# Side-chain swaps in a minibinder for an OB-fold lipoprotein

The target is an OB-fold putative lipoprotein from Xanthomonadaceae.

Target sequence: MSPISTLLILAAAAHAQPPLAVDSTVLLAAYTRDADAADRRYMGQRLRVTGVVAEEPALYRRSPLLALEGTGIHDRPVAVLDPARKEELAGLRTGQQVTLDCLGNGHVSSTPMLKNCTLVHTAP

Starting binder sequence: SAEEEDARLAAGLYILVRWIKTGDEDKGVEKFAELMEKQVSKAETEEELEVIRELVEAAMALLTEGNKGRLLRLYEEALERKARQ

Structure prediction before any mutation:
Amino acid sequence: MSPISTLLILAAAAHAQPPLAVDSTVLLAAYTRDADAADRRYMGQRLRVTGVVAEEPALYRRSPLLALEGTGIHDRPVAVLDPARKEELAGLRTGQQVTLDCLGNGHVSSTPMLKNCTLVHTAP
Amino acid sequence: SAEEEDARLAAGLYILVRWIKTGDEDKGVEKFAELMEKQVSKAETEEELEVIRELVEAAMALLTEGNKGRLLRLYEEALERKARQ
């Protein structure tokens, strides 16, 4: 018999190659402290980023873009989705907590950048 | 890839808009130019260079005349350096 307990949903989920979970503020702090070290840890890695929407999402040129709270208006991690995903940003509001699956994409002046982001869930 | 360039420069454009909004356009241009110069240097295809050009044009549209000229000169210099590789 192959019981459901043998499948142990928890065990199967644990062996998957999960993205590295990180808060947007922890990510920002790492880049602020040492951007080169942060790139070695995060660039090109699959990240599950939890953060607070800093302003309503918008298109910058053709890219759907979501800025997450950091330490101020100039220190916000930036998450970019491909153009086909702009509908995923519909309804997101400033102050809302979100979780995104992204690839790390380096930084601009120590501000972390994320690409290929997909929305995992939102919390009230 | 052109998709990677678009994503990185779109984020750069967002950052520029924030600096303009807080009255610090010169700083915003400096940060955008640093990104643009790096991406020009790394570009491997004409498609990537075209994306960079489009984003530079979008950035220039947001700037005062002085900073338009500054960014254009930095862009032209970056292209010249690229061509000598």
């Amino acid at each position: 018999m192959s019981p459901i307990s043998t499948l142990l949903i928890l065990a199967a989920a644990a062996h998957a190659q999960p993205p590295l979970a990180v808060d947007s503020t922890v990510l920002l702090a790492a880049y602020t402290r040492d951007a080169d070290a942060a790139d070695r840890r995060y660039m090109g890695q699959r990240l599950r980023v939890t953060g607070v929407v800093a302003e309503e999402p918008a298109l910058y040129r053709r890219s759907p873009l979501l800025a997450l709270e950091g330490t101020g208006i100039h220190d916000r991690p930036v998450a970019v989705l491909d153009p086909a995903r702009k509908e995923e940003l519909a309804g997101l509001r400033t102050g809302q907590q979100v979780t995104l699956d992204c690839l790390g994409n380096g930084h601009v002046s120590s501000t972390p950048m994320l690409k290929n982001c997909t929305l995992v869930h939102t919390a009230p | 890839s052109a998709e990677e360039e678009d994503a990185r420069l779109a984020a750069g454009l967002y950052i520029l808009v924030r600096w303009i909004k807080t009255g610090d356009e010169d700083k915003g241009v400096e940060k955008f130019a640093e990104l643009m110069e790096k991406q020009v240097s790394k570009a491997e295809t004409e498609e990537e260079l075209e994306v960079i050009r489009e984003l530079v044009e979008a950035a220039m549209a947001l700037l005062t005349e002085g900073n338009k000229g500054r960014l254009l000169r930095l862009y032209e210099e970056a292209l010249e350096r690229k061509a000598r590789q």

All structures and outcomes here are computed rather than measured, with each effect judged by comparing predicted interfaces.

## 1. E3R

In the binder's first helix, E3 lies near another negative side chain, the target's D82. Swapping it for arginine leaves predicted affinity about the same. R3 forms a salt bridge with D82, but contacts lost elsewhere may offset it. The starting design remains the parent sequence, which changes only when a candidate scores above it.

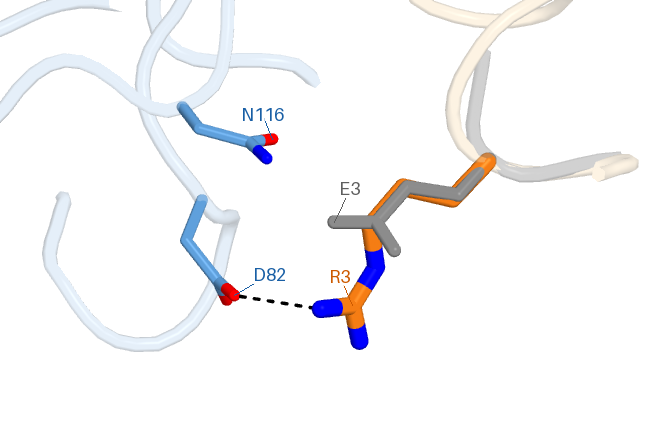
E3R beside target D82 and N116, with the old side chain gray, the new one orange and target residues blue. Here and below, any dashes link polar atoms that lie close in one sampled model; the text goes by what most predictions agree on, which may be fewer bonds.

## 2. A7G

Binder A7, in helix 1, rests against target V80. The swap to glycine is predicted to be harmless, though it is not kept. G7 only grazes target S63 and V80, suggesting that the alanine methyl contributes little.

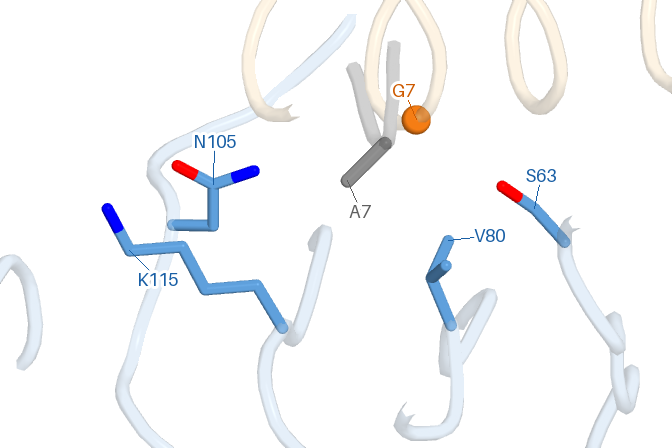
A7G with target S63, V80, N105 and K115.

## 3. L55H

From helix 3, binder L55 leans on target R61. The histidine candidate scores above the parent sequence and replaces it. H55 touches the same arginine, so the contacts do not explain the gain, although a polar ring may suit this charged loop better than leucine does.

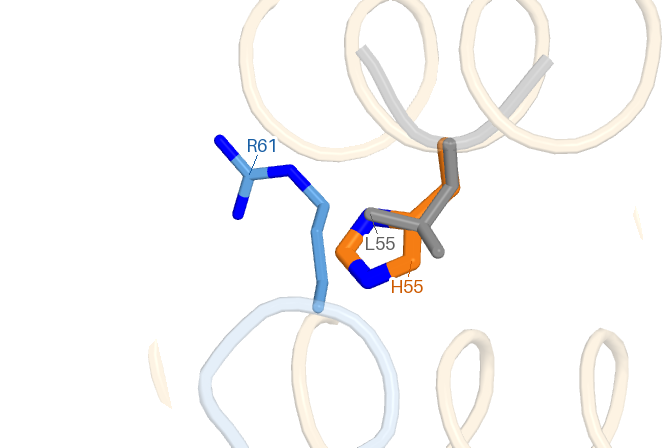
L55H next to target R61.

## 4. A10E

Binder A10, in helix 1, makes only glancing contact with target Y60, S63 and L65. With glutamate here, predicted affinity is lower, and alanine stays. E10 forms a salt bridge with target R61, but binder E54 no longer lies against that arginine and binder V17 loses target Y60. The added acid may compete for R61 and disturb its surroundings.

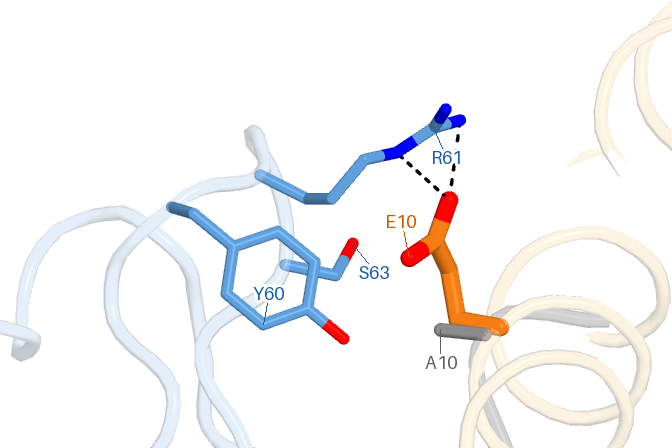
A10E with target Y60, R61 and S63.

## 5. E4D

Near the start of helix 1, binder E4 lies along target K115 and forms a salt bridge with it. The aspartate candidate scores level with the parent sequence and is set aside. D4 preserves both interactions, so the shorter acid apparently reaches far enough.

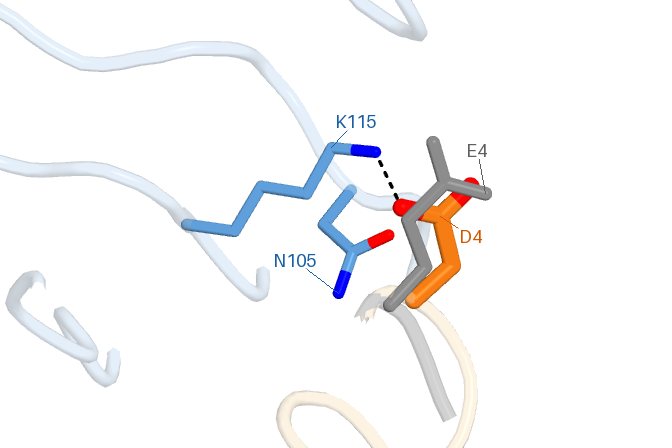
E4D near target N105 and K115.

## 6. A11V

Binder A11, midway along helix 1, touches V78 and M113 on the target's strands. The valine candidate is expected to be a stronger binder, and A11V joins L55H in the parent sequence. V11 meets target V108 and M113, while binder E4 and R8 rearrange their hydrogen bonds around target N105 and H107. The larger nonpolar side chain probably fills this hydrophobic patch more fully.

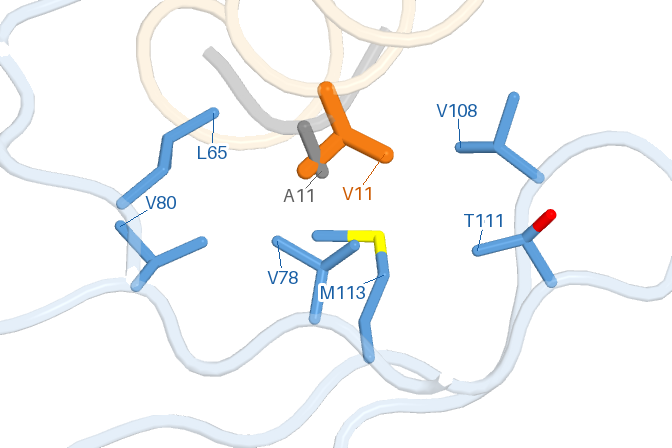
A11V among target L65, V78, V80, V108, T111 and M113.

## 7. R8Y

In helix 1, binder R8 donates hydrogen bonds to the target backbone at N105 and H107 and lies across V108 and M113. Tyrosine is predicted to be harmful and is rejected. Y8 retains only the M113 contact, and binder E4 loses its hydrogen bond to target N105. A rigid ring with one hydroxyl seems a poor substitute for arginine's reach and multiple donors.

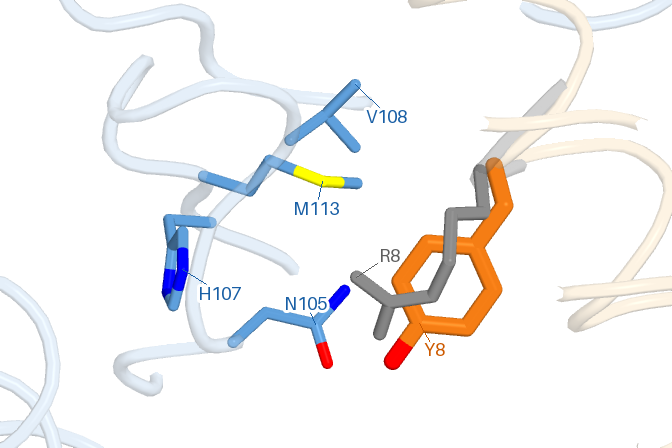
R8Y with target N105, H107, V108 and M113.

## 8. Y14I

Binder Y14, also in helix 1, nestles among target Y60, L65, A67 and V78 and hydrogen-bonds to R76. The isoleucine candidate scores far below the parent sequence, so tyrosine stays. Of those partners, I14 reaches only L65. It likely lacks the length and flat surface to span this site, and it has no hydroxyl to offer.

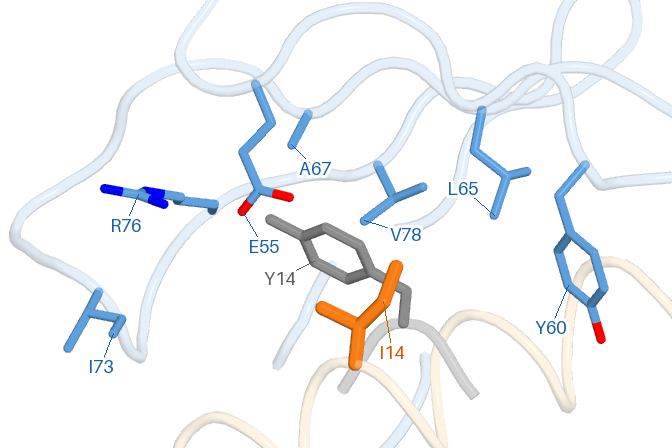
Y14I amid target residues including Y60, L65, A67, R76 and V78.

## 9. D6E

On helix 1, binder D6 forms a salt bridge with target R62 and a hydrogen bond with S63. Lengthening it to glutamate makes little difference to predicted affinity, and D6 is retained. E6 pairs with target R61 instead, apparently an even trade.

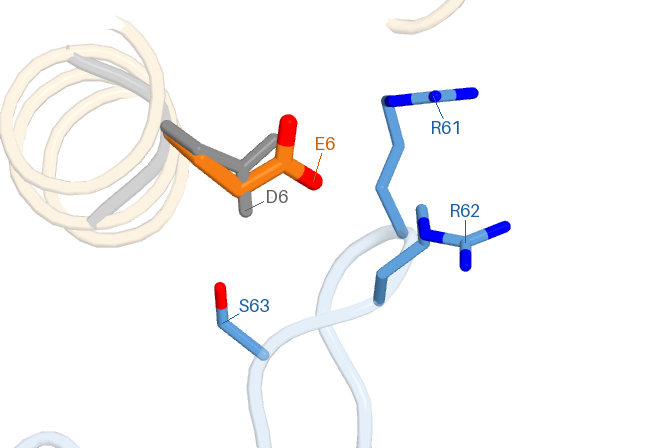
D6E beside target R61, R62 and S63.

## 10. L13S and E54D

Binder L13, in helix 1, touches target R61, while binder E54, in helix 3, forms salt bridges with target R61 and R62. Together the swaps are predicted to be harmless, but neither is carried forward. S13 contacts target Y60, and D54 lies against R61 and still pairs with its charge. That surviving salt bridge may be why the smaller residues suffice.

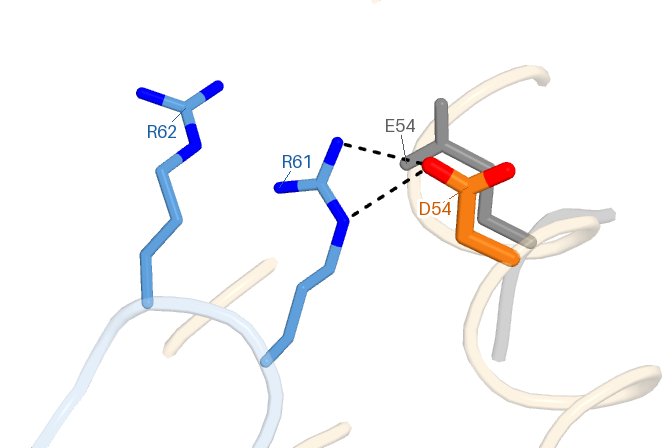
E54D with target R61 and R62.

## 11. E4M and A7W

Binder E4 now hydrogen-bonds to target N105 as well as pairing with K115, and binder A7 sits against target V80. Predicted affinity is much lower with both swaps, and they are discarded. M4 finds no steady partner, W7 touches target V80 and N105, and binder D6 and R8 lose hydrogen bonds. The missing acid, crowding by tryptophan or both could be responsible.

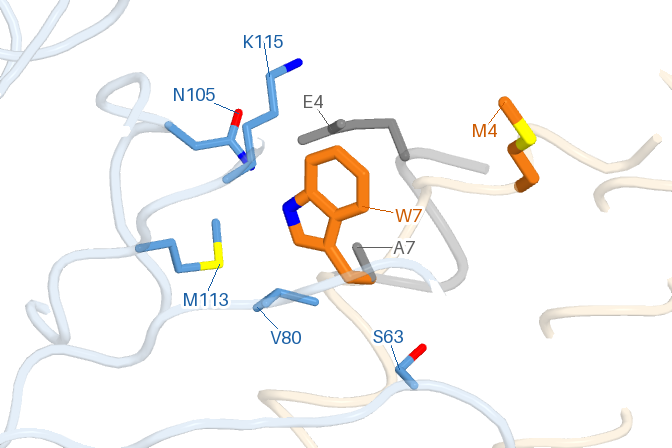
E4M and A7W with target S63, V80, N105, M113 and K115.

## 12. L35A

From helix 2, binder L35 reaches target V108. Trimming it to alanine gives a candidate on a par with the parent sequence, which stands. A35 scarcely reaches target V108 and S109, but binder V11 gains contact with target L65 and V78, perhaps compensating.

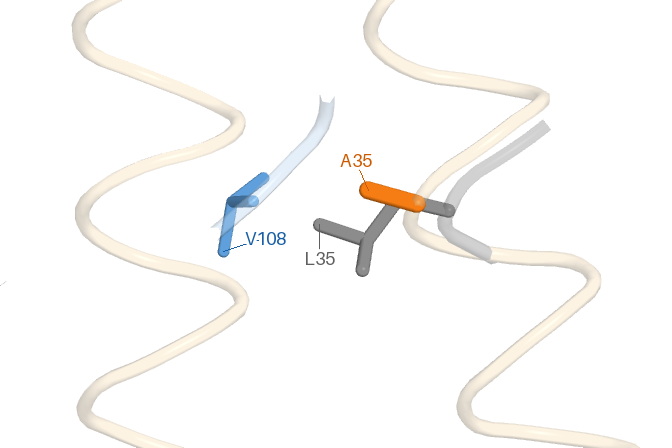
L35A next to target V108.

## 13. E5V and R18M

Both positions are in helix 1. Binder E5 has no lasting target contact, whereas binder R18 forms a salt bridge with target E55, touches I73 and sits near the positive R76. The pair is predicted to be helpful, and both swaps enter the parent sequence.

V5 also stays clear of the target. M18 lies against target E55 and I73, and binder K21 takes over the salt bridge to E55. Relief of repulsion from R76 is a plausible reason, but neither swap is tested alone.

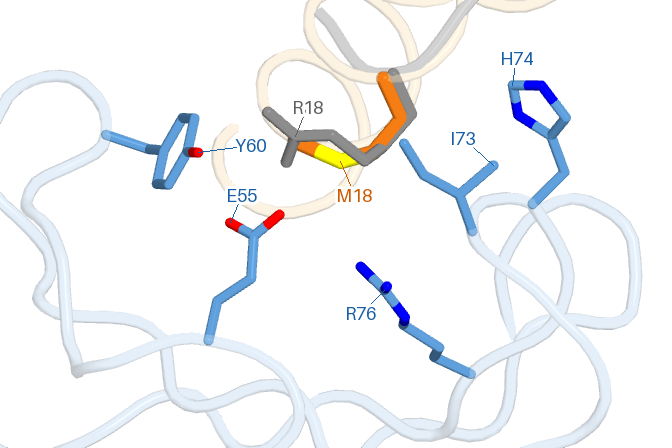
R18M with target E55, Y60, I73, H74 and R76.

## 14. E54Y

Binder E54 now lies alongside target R61 and pairs with its charge. The tyrosine candidate is expected to be a weaker binder and is dropped. Y54 still touches R61 but cannot form the salt bridge. With no other contacts changing, the lost charge is the likely cause.

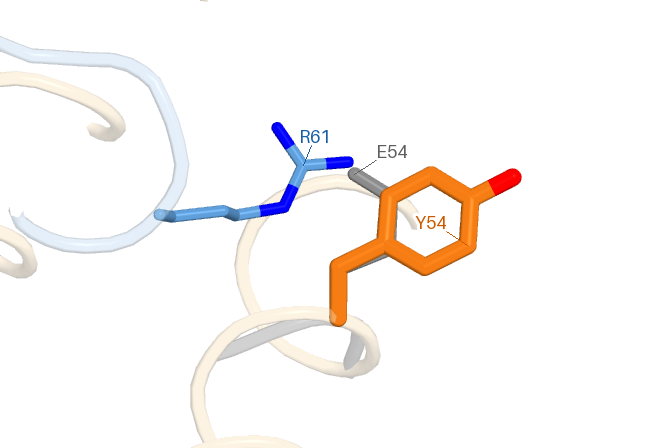
E54Y beside target R61.

## 15. A10K

Binder A10 still only brushes target Y60, S63 and L65. With lysine, predicted affinity is essentially unchanged, and the parent sequence keeps alanine. K10 runs along target R61, S63 and L65 and hydrogen-bonds to S63, while binder E3 replaces E4 as the partner of target K115. Since a long side chain fits, the penalty for A10E probably reflects charge more than size.

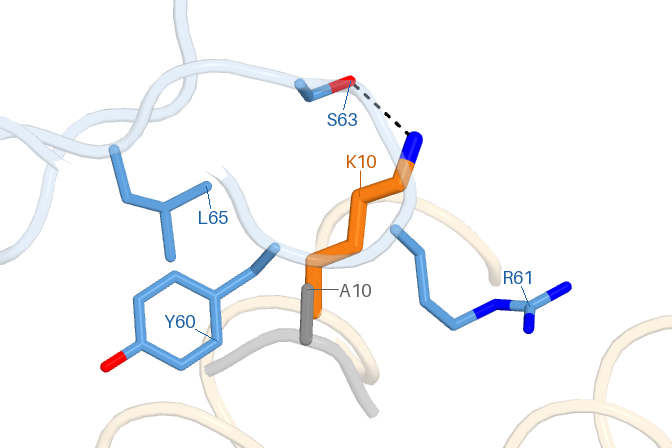
A10K with target Y60, R61, S63 and L65.

## 16. E4D and V17I

Binder E4 engages target N105 and K115, and binder V17, farther along helix 1, touches target Y60. This candidate scores below the parent sequence, and neither swap is kept. D4 holds K115 but loses N105, I17 stays on Y60, and binder R8 and V11 both lose target V108. E4D alone is neutral in candidate 5, which casts suspicion on the bulkier I17, although E4 has no N105 bond to lose in that earlier parent sequence.

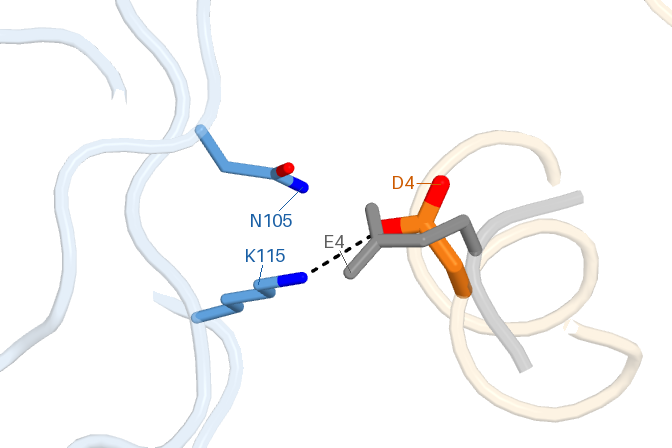
E4D alongside target N105 and K115.

## 17. M18Q and L35A

Binder M18 contacts target E55 and I73, and binder L35 contacts target V108. The double swap is predicted to be harmless but brings no gain, so it is not adopted. Q18 keeps I73 and A35 only skims V108. Binder Y14 loses its hydrogen bond to target R76, while binder E34 gains one to target S109. The result fits the idea that position 18 accepts different uncharged side chains.

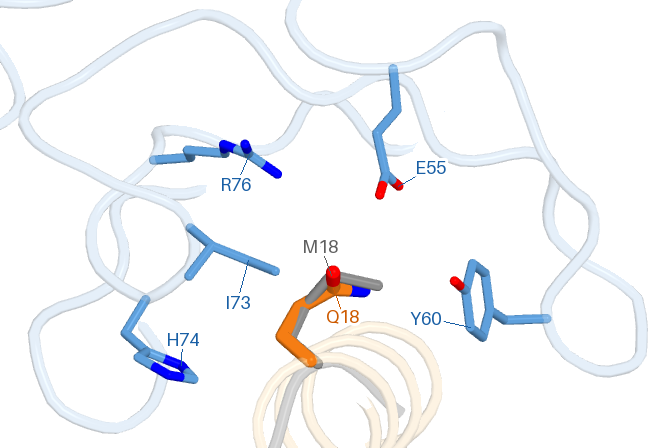
M18Q with target E55, Y60, I73, H74 and R76.

## The final design and what the target favors

Candidate 13 is the best overall. It carries E5V, A11V, R18M and L55H, scores far above the starting design and has a confidently predicted interface.

Final binder sequence: SAEEVDARLAVGLYILVMWIKTGDEDKGVEKFAELMEKQVSKAETEEELEVIREHVEAAMALLTEGNKGRLLRLYEEALERKARQ

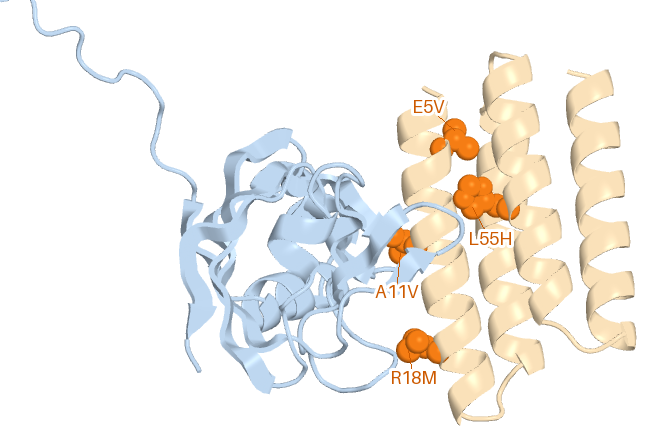
The final complex, with the target pale blue, the binder pale orange and side chains that differ from the start as orange spheres.

The predictions favor a binder whose first helix carries most of the interface. They prefer tyrosine at position 14 to span the target's strands, valine over alanine at 11 against target V108 and M113, and arginine at 8 to hydrogen-bond with the target backbone. An uncharged residue at binder position 18, with K21 pairing to target E55, also appears suitable, as does an acid at 4 with a small residue at 7, although both preferences rest largely on paired swaps. In helix 3, an acid at 54 and histidine at 55 are favored opposite target R61.

Binder positions 3, 6, 13 and 35 tolerate the swaps tried. The predictions argue against isoleucine at 14, tyrosine at 8 or 54, glutamate at 10, and the combinations E4M with A7W and E4D with V17I. Adding a salt bridge is not enough to raise predicted affinity here: the favored designs cover the target's hydrophobic strands while keeping polar partners for the residues around them.